User: What chemical problem does this site pose?

Reply: The target, a DUF3786 domain-containing protein from Bacillota, mixes charged and oily surfaces. Arginine-rich helices and exposed aromatic rings accompany an acidic loop and the chain's N-terminal tail.

User: Here is the target: MIPEYAKNSKEDIPFGQYMEQYQQMDPMECASRTGLPFDEETQCFRMRMLQKEYLISWPELIVTRADAQDETYAVLAEETPAKILALRFLLHGVSSQSTGNFLTYREVPSGEVYFRQFSGRCLSRLAYGFGFKPEKLAAAFEQLGAKKLSHGDVSYELEIINNYFVRFILWTGDEEFPPSTQMLFSDNFPLSFTPEDMAVVGDISINTLKKM

And the starting minibinder, 70 residues long: MREIAERMAERIANGDDAEAIVRFLRELAEENPDLTARQAYELFGEVLDAYYDGIDDEDLFAKMDEILAQ

Predicted complex (target, then binder):
């Protein structure tokens, strides 16, 4: 019997609460605070998520791909956790530029408290899911248009939401040793994202990479 | 196969750290002569996906069978 962790699925109640707040917010204040363009004629925000651009209506939260010809997996349209992450950014996020430095999960404020869950949910899942298929992982990042890096056996930098980046590094496994991974967050992440949000970033990134 | 998946899922639920997981997977391979350490690592990846994504048992076992057939 596999125990249910933390109301998986788990997002129905939080989603409704975020939708109420979204419907009541001022979209022009949101655009100014987040730096996201808002088109008053169409009532849509323009947001990037995992390298791809989306249009997000206010107040309905109808999500469409800005490039209608892009047939790759549309994570923000398809996954409730991605919609919750976008809603939290629209409600509370800020426009920010990284200094160019990256943080481990443990280095983020309160990250140590939640690291055990992040490690299993994100680091182990990525490592064991791709650690014997490095070419598949690299191809998935390339299809997203992520920036290739030169660390480990496979490494890429992926824009999560406008100007917030994660670096993914994979060291492959072999006949004796398991694979391992690291995720590094641009140093502006704590301005808009909690450690729990950062675990969701891992979830939606892994799910998207598996579907490319 | 079900027993292996359940033991793996229990370790995920307990939140064992990386060293404890590797120790468990190597012991599992030692207990099962038809299972290599690499196969145990690959099986664990599929169980992790099922645990966090909610993949049903039929789909999980099919993926595990593919790994063991290699």
């Amino acid at each position: 019997m596999i125990p249910e962790y933390a109301k998986n699925s788990k997002e129905d109640i939080p989603f409704g609460q975020y939708m109420e707040q979204y419907q009541q917010m001022d979209p022009m204040e949101c655009a100014s605070r987040t730096g996201l363009p808002f088109d008053e004629e169409t009532q849509c925000f323009r947001m990037r998520m995992l390298q791809k651009e989306y249009l997000i209506s206010w107040p309905e939260l109808i999500v469409t791909r800005a490039d209608a010809q892009d047939e790759t997996y549309a994570v923000l349209a398809e996954e409730t956790p991605a919609k919750i992450l976008a809603l939290r950014f629209l409600l509370h996020g800020v426009s920010s530029q990284s200094t160019g430095n990256f943080l481990t999960y443990r280095e983020v404020p309160s990250g140590e408290v939640y690291f055990r869950q992040f490690s299993g949910r994100c680091l182990s899942r990525l490592a064991y899911g791709f650690g014997f298929k490095p070419e598949k992982l690299a191809a998935a990042f390339e299809q997203l248009g992520a920036k290739k890096l030169s660390h480990g056996d496979v490494s890429y930098e992926l824009e999560i939401i406008n100007n917030y980046f994660v670096r993914f590094i994979l060291w492959t496994g072999d006949e004796e040793f398991p694979p391992s991974t690291q995720m590094l967050f641009s140093d502006n992440f704590p301005l808009s994202f909690t450690p729990e949000d950062m675990a969701v970033v891992g979830d939606i990134s892994i799910n998207t990479l598996k579907k490319m | 196969m079900r027993e292996i998946a359940e033991r793996m899922a229990e370790r995920i639920a307990n939140g064992d750290d990386a060293e404890a997981i590797v120790r468990f997977l190597r012991e599992l391979a030692e207990e099962n002569p038809d299972l290599t350490a690499r196969q145990a690592y690959e099986l664990f990846g599929e169980v992790l996906d099922a645990y966090y994504d909610g993949i049903d048992d039929e789909d999980l076992f099919a993926k595990m069978d593919e790994i063991l057939a290699q």

What is the evidence?

Reply: Every structure, and the effect of every swap, is inferred by computation rather than measured. Each trial alters the binder and is compared with the working design, the best so far.

User: What do A13H and R26K do?

Reply: The pair ranks worse. Binder His13 gains contact with target Tyr5, but Lys26 in helix 2 loses the arginine's hydrogen bond to the backbone of target Glu176. Lysine's shorter reach may be responsible, though neither swap is tested alone.

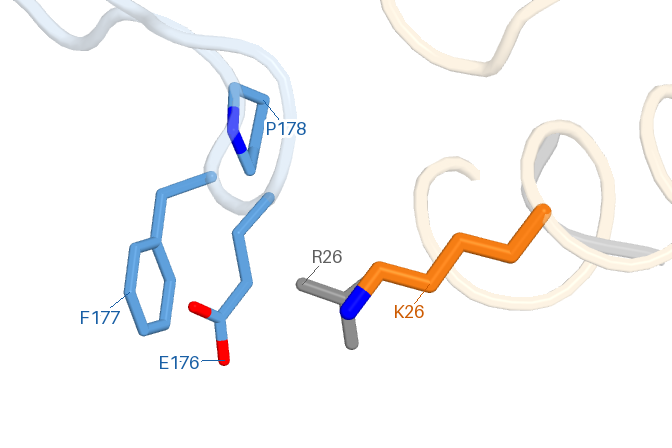
R26K beside target Glu176, Phe177 and Pro178, with the old side chain gray, the new one orange and the target's residues blue. Only one of the repeated predictions is pictured each time, with dashes for its possible hydrogen bonds; the text counts only contacts that most of the models share.

User: And D16G with Y51A?

Reply: They are predicted to be very harmful, leaving no reliable binding arrangement. Binder Asp16, in a loop, only grazes target Arg116, as Tyr51 in helix 3 does the target's tail. Such light contacts don't explain the loss.

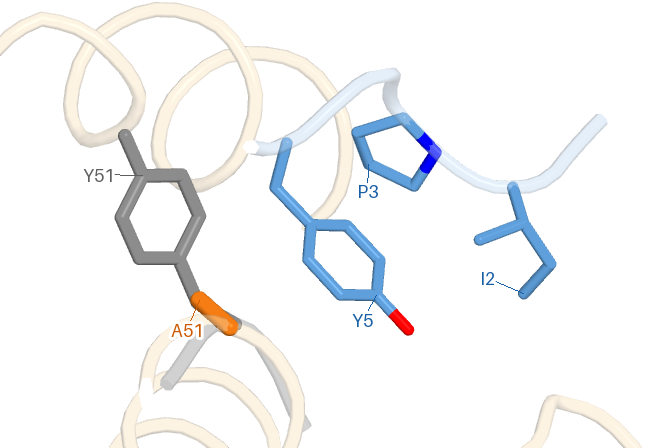
Y51A near target Ile2, Pro3 and Tyr5.

User: What about G15E and L48Q?

Reply: This ranks better and becomes the working design. Binder Glu15 keeps the loop's backbone hydrogen bond to target Arg116. In helix 3, Leu48 lies against target Ser124, Arg125 and Tyr128, whereas Gln48 hydrogen-bonds to Ser124. An amide may suit this partly polar spot, though the swaps share the credit. Binder Glu6 and Phe61 also settle against target Ile2.

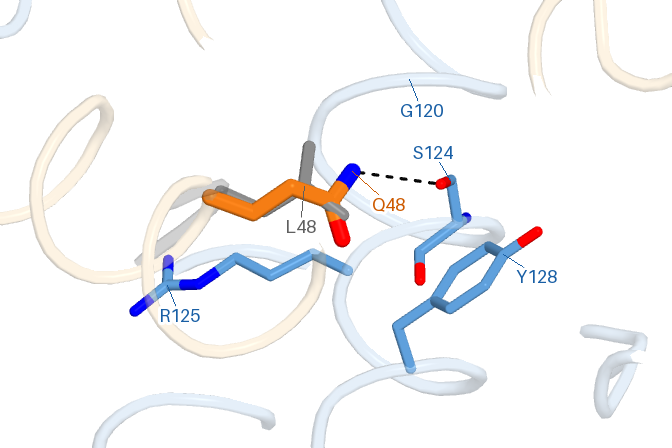
L48Q among target Gly120, Ser124, Arg125 and Tyr128.

User: How do R38L and D49P fare?

Reply: They rank far worse, and no dependable complex emerges. Both remove salt bridges from helix 3: binder Arg38's to target Glu175, and Asp49's to target Arg125 and Lys210. Proline may also distort the helix.

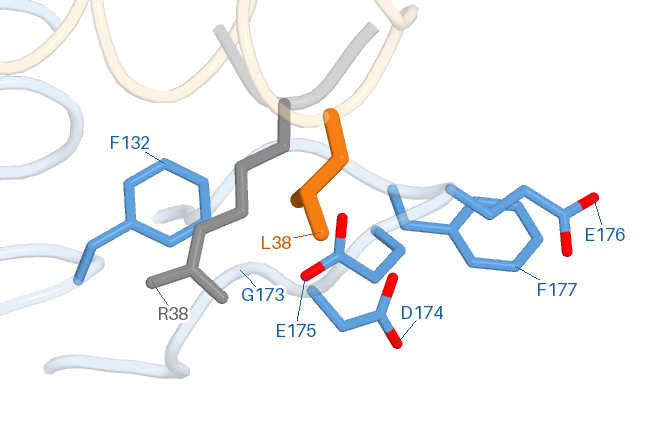
R38L, laid onto the earlier design's pose, near target Phe132 and the loop from Gly173 to Phe177.

User: What happens with L25I and D57Q?

Reply: They are expected to reduce affinity sharply. Binder Ile25 still meets target Tyr128, and Gln57 in helix 4 adds a hydrogen bond to the backbone of target Ile2. Elsewhere, binder Arg38 and Tyr41 lose their polar links to the acidic loop, suggesting a shifted fit.

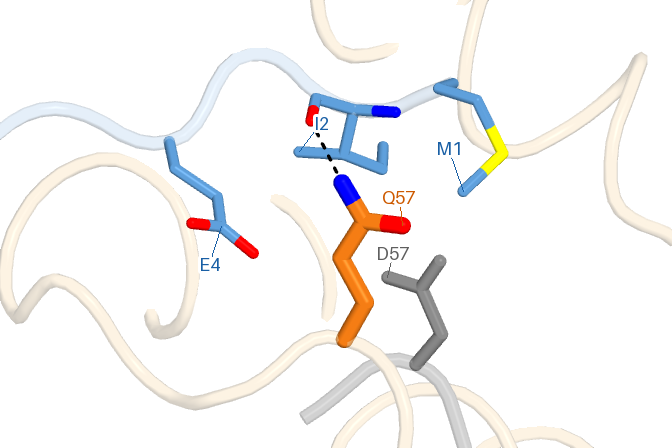
D57Q beside target Met1, Ile2 and Glu4.

User: And R38H with D49S?

Reply: That ranks worse. Binder His38 still rests on target Phe132 and Glu175, without the salt bridge. Ser49 trades aspartate's salt bridges for a hydrogen bond to target Lys210. Weaker charge pairing is a plausible cause.

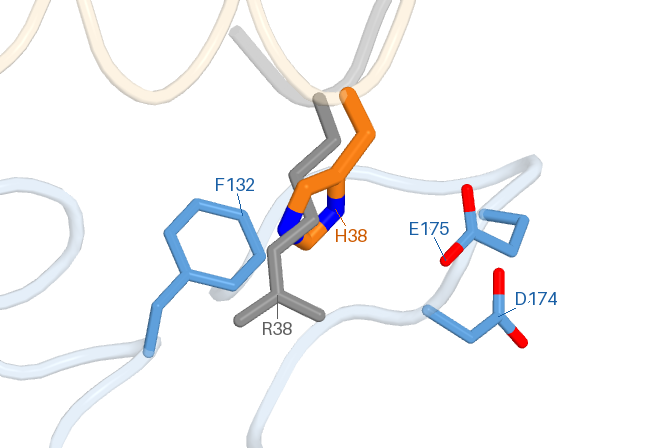
R38H near target Phe132, Asp174 and Glu175.

User: What comes of E42D and G45I?

Reply: The prediction is severe harm, with no trustworthy docking. In helix 3, binder Glu42 rests on target Phe132, and Gly45 skims target Tyr128. Aspartate shortens the reach to one ring, while isoleucine may crowd the other.

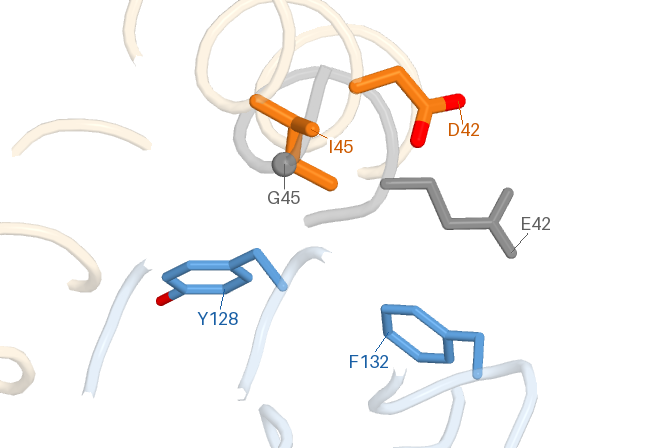
G45I and E42D by target Tyr128 and Phe132.

User: What about A37L and D57E?

Reply: They are expected to enhance affinity, and both join the working design. In helix 3, binder Ala37 only brushes target Glu175, while the larger Leu37 leans on Glu176, perhaps adding buried surface. Glu57 keeps aspartate's contact with target Ile2. Binder Gln48 now also hydrogen-bonds to the backbone of target Arg125, and Tyr51 meets target Pro3. Which swap matters more is unresolved.

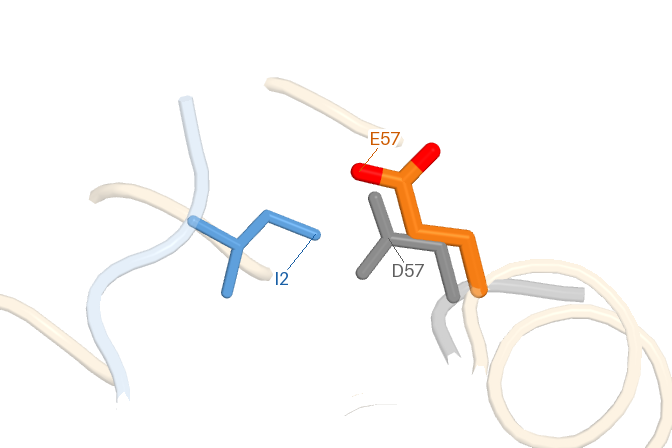
D57E beside target Ile2.

User: How about M8Q and R38K?

Reply: This trial ranks far worse, yielding no credible binding mode. Binder Met8 in helix 1 has no lasting target contact, and lysine keeps Arg38's charge, so the contacts offer little explanation.

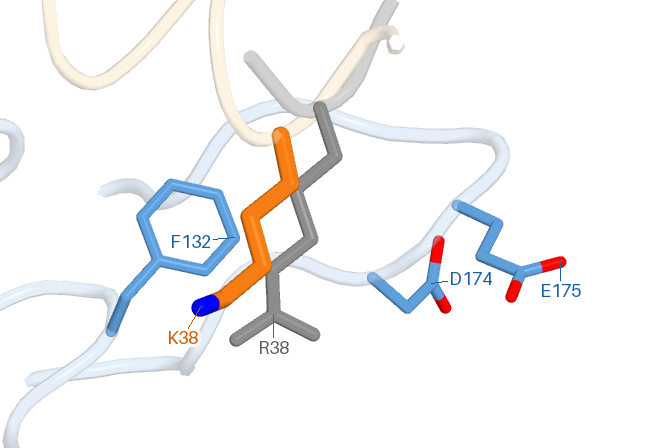
R38K near target Phe132, Asp174 and Glu175.

User: And E46Q with E57K?

Reply: These are predicted to be harmful. Binder Gln46 loses glutamate's faint contact with target Lys133. Lys57 still touches target Ile2, but binder Glu6 leaves it, and Gln48 releases target Arg125. A more positive binder may suit this basic surface less well.

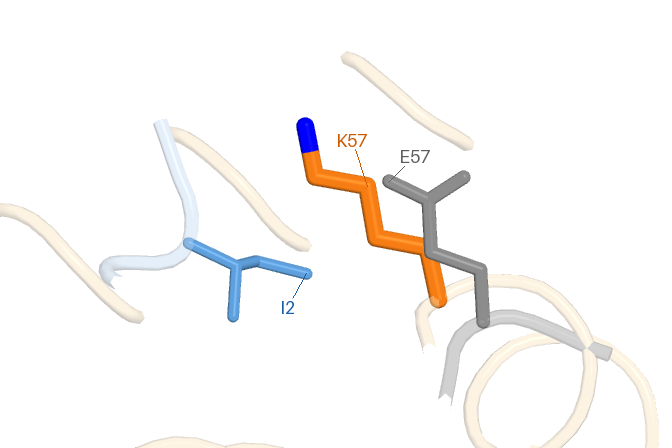
E57K beside target Ile2.

User: What do R38K and E42M do together?

Reply: They rank about level, so the working design stays. Binder Lys38 keeps the salt bridge to target Glu175 and adds contact with Asp174. Met42 covers target Phe132 as glutamate does, suggesting that a long, flexible chain matters there more than charge.

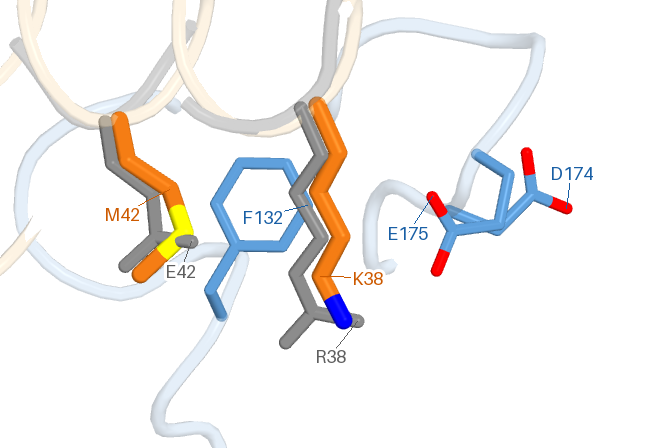
R38K and E42M near target Phe132, Asp174 and Glu175.

User: And R38K with D16E?

Reply: The pair is predicted to be harmless, with no gain to carry forward. Binder Glu16 loses a marginal contact with target Arg116. Lys38 lies on target Phe132 and Glu175 without a salt bridge, so that bond seems dispensable. Lysine's tolerance in both trials points to M8Q in the earlier loss, perhaps through disturbed folding.

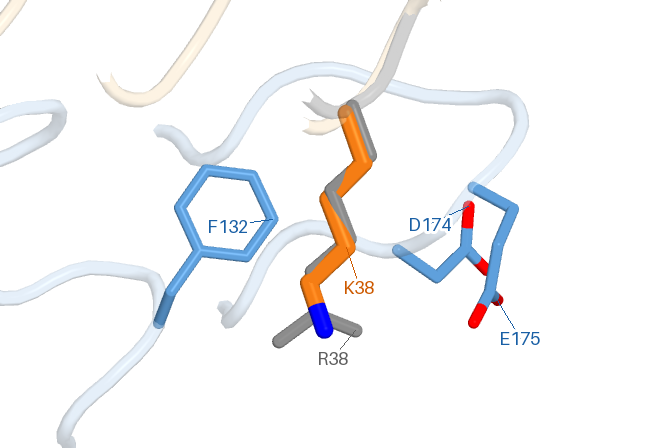
R38K alongside target Phe132, Asp174 and Glu175.

User: What about R38E and D53N?

Reply: Expected affinity falls steeply. Binder Glu38 keeps target Phe132 but loses Glu175, plausibly through repulsion, and binder Leu37 and Tyr41 lose links to target Glu176. In helix 3, Asn53 exchanges salt bridges to target Arg125 and Lys210 for hydrogen bonds to target Asn8 and Asn207.

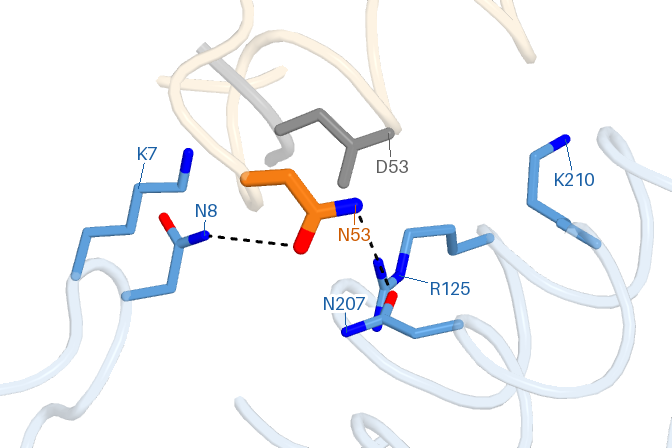
D53N among target Lys7, Asn8, Arg125, Asn207 and Lys210.

User: How do E42W and E57Y fare?

Reply: They rank much worse. Binder Trp42 leaves target Phe132 and merely grazes Lys133, while Tyr57 loses target Ile2. Binder Glu6 also lets go of target Met1. Bulky rings seem to fit poorly where flexible chains lie.

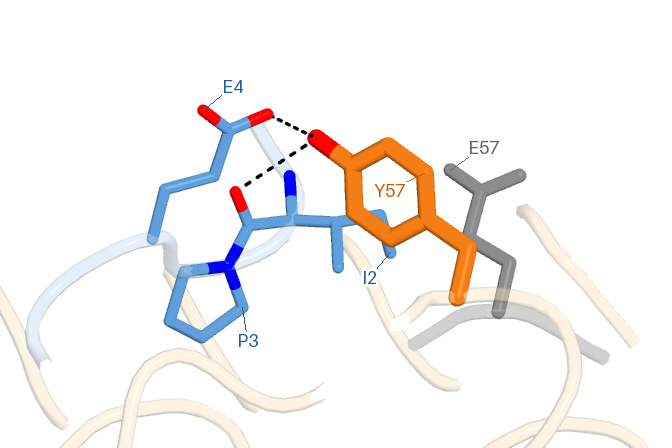
E57Y near target Ile2, Pro3 and Glu4.

User: And R2Q with F61L?

Reply: The result ranks worse. In helix 1, binder position 2 only brushes the target's tail either way. In helix 4, Leu61 loses phenylalanine's contact with target Ile2, perhaps for lack of size, although binder Leu60 moves in. Binder Gln48 also loses target Arg125.

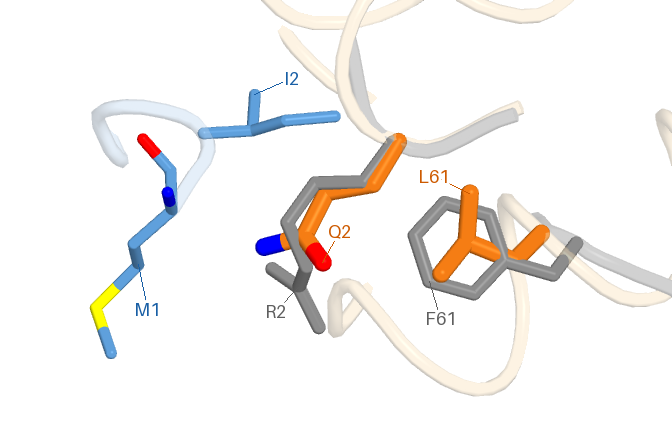
F61L and R2Q near target Met1 and Ile2.

User: Which design is best overall?

Reply: The one carrying G15E, A37L, L48Q and D57E. It ranks far better than the start and has a confidently predicted interface: MREIAERMAERIANEDDAEAIVRFLRELAEENPDLTLRQAYELFGEVQDAYYDGIDEEDLFAKMDEILAQ

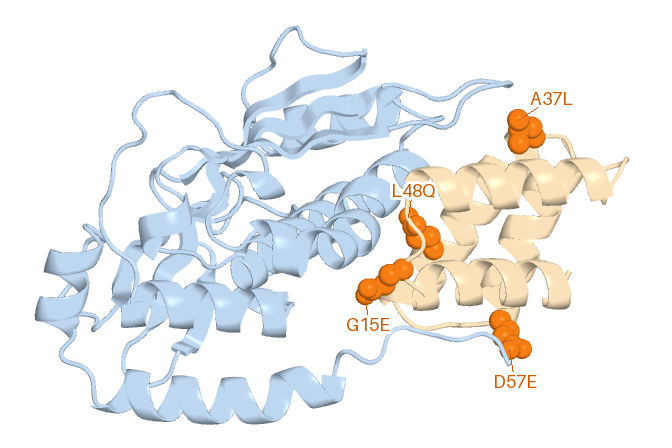
The final complex, with the target pale blue, the binder pale orange and side chains that differ from the start as orange spheres.

User: So what does this target want from a binder?

Reply: The predictions favor an interface built around binder helix 3. Its aromatics, never swapped at these positions, supply broad contact: Tyr41 against target Tyr128, Phe132 and the acidic loop, Phe44 against Tyr128, and Tyr52 against Arg121 and Arg125. Acidic binder residues at 49 and 53 pair with target Arg125 and Lys210, and an amide at 48 bonds to target Ser124 and Arg125.

Near the acidic loop, they favor binder Arg26, Leu37, arginine or lysine at 38, and glutamate or methionine at 42. Binder Glu15 holds target Arg116, while Glu6, Tyr51, Glu57 and Phe61 cradle the target's tail.

With the caveat that all swaps come in pairs, the predictions argue against removing the acids at binder positions 49 and 53, putting an acid at 38 or proline in helix 3, adding bulk at 45, placing large rings at 42 or 57, and making Met8 polar.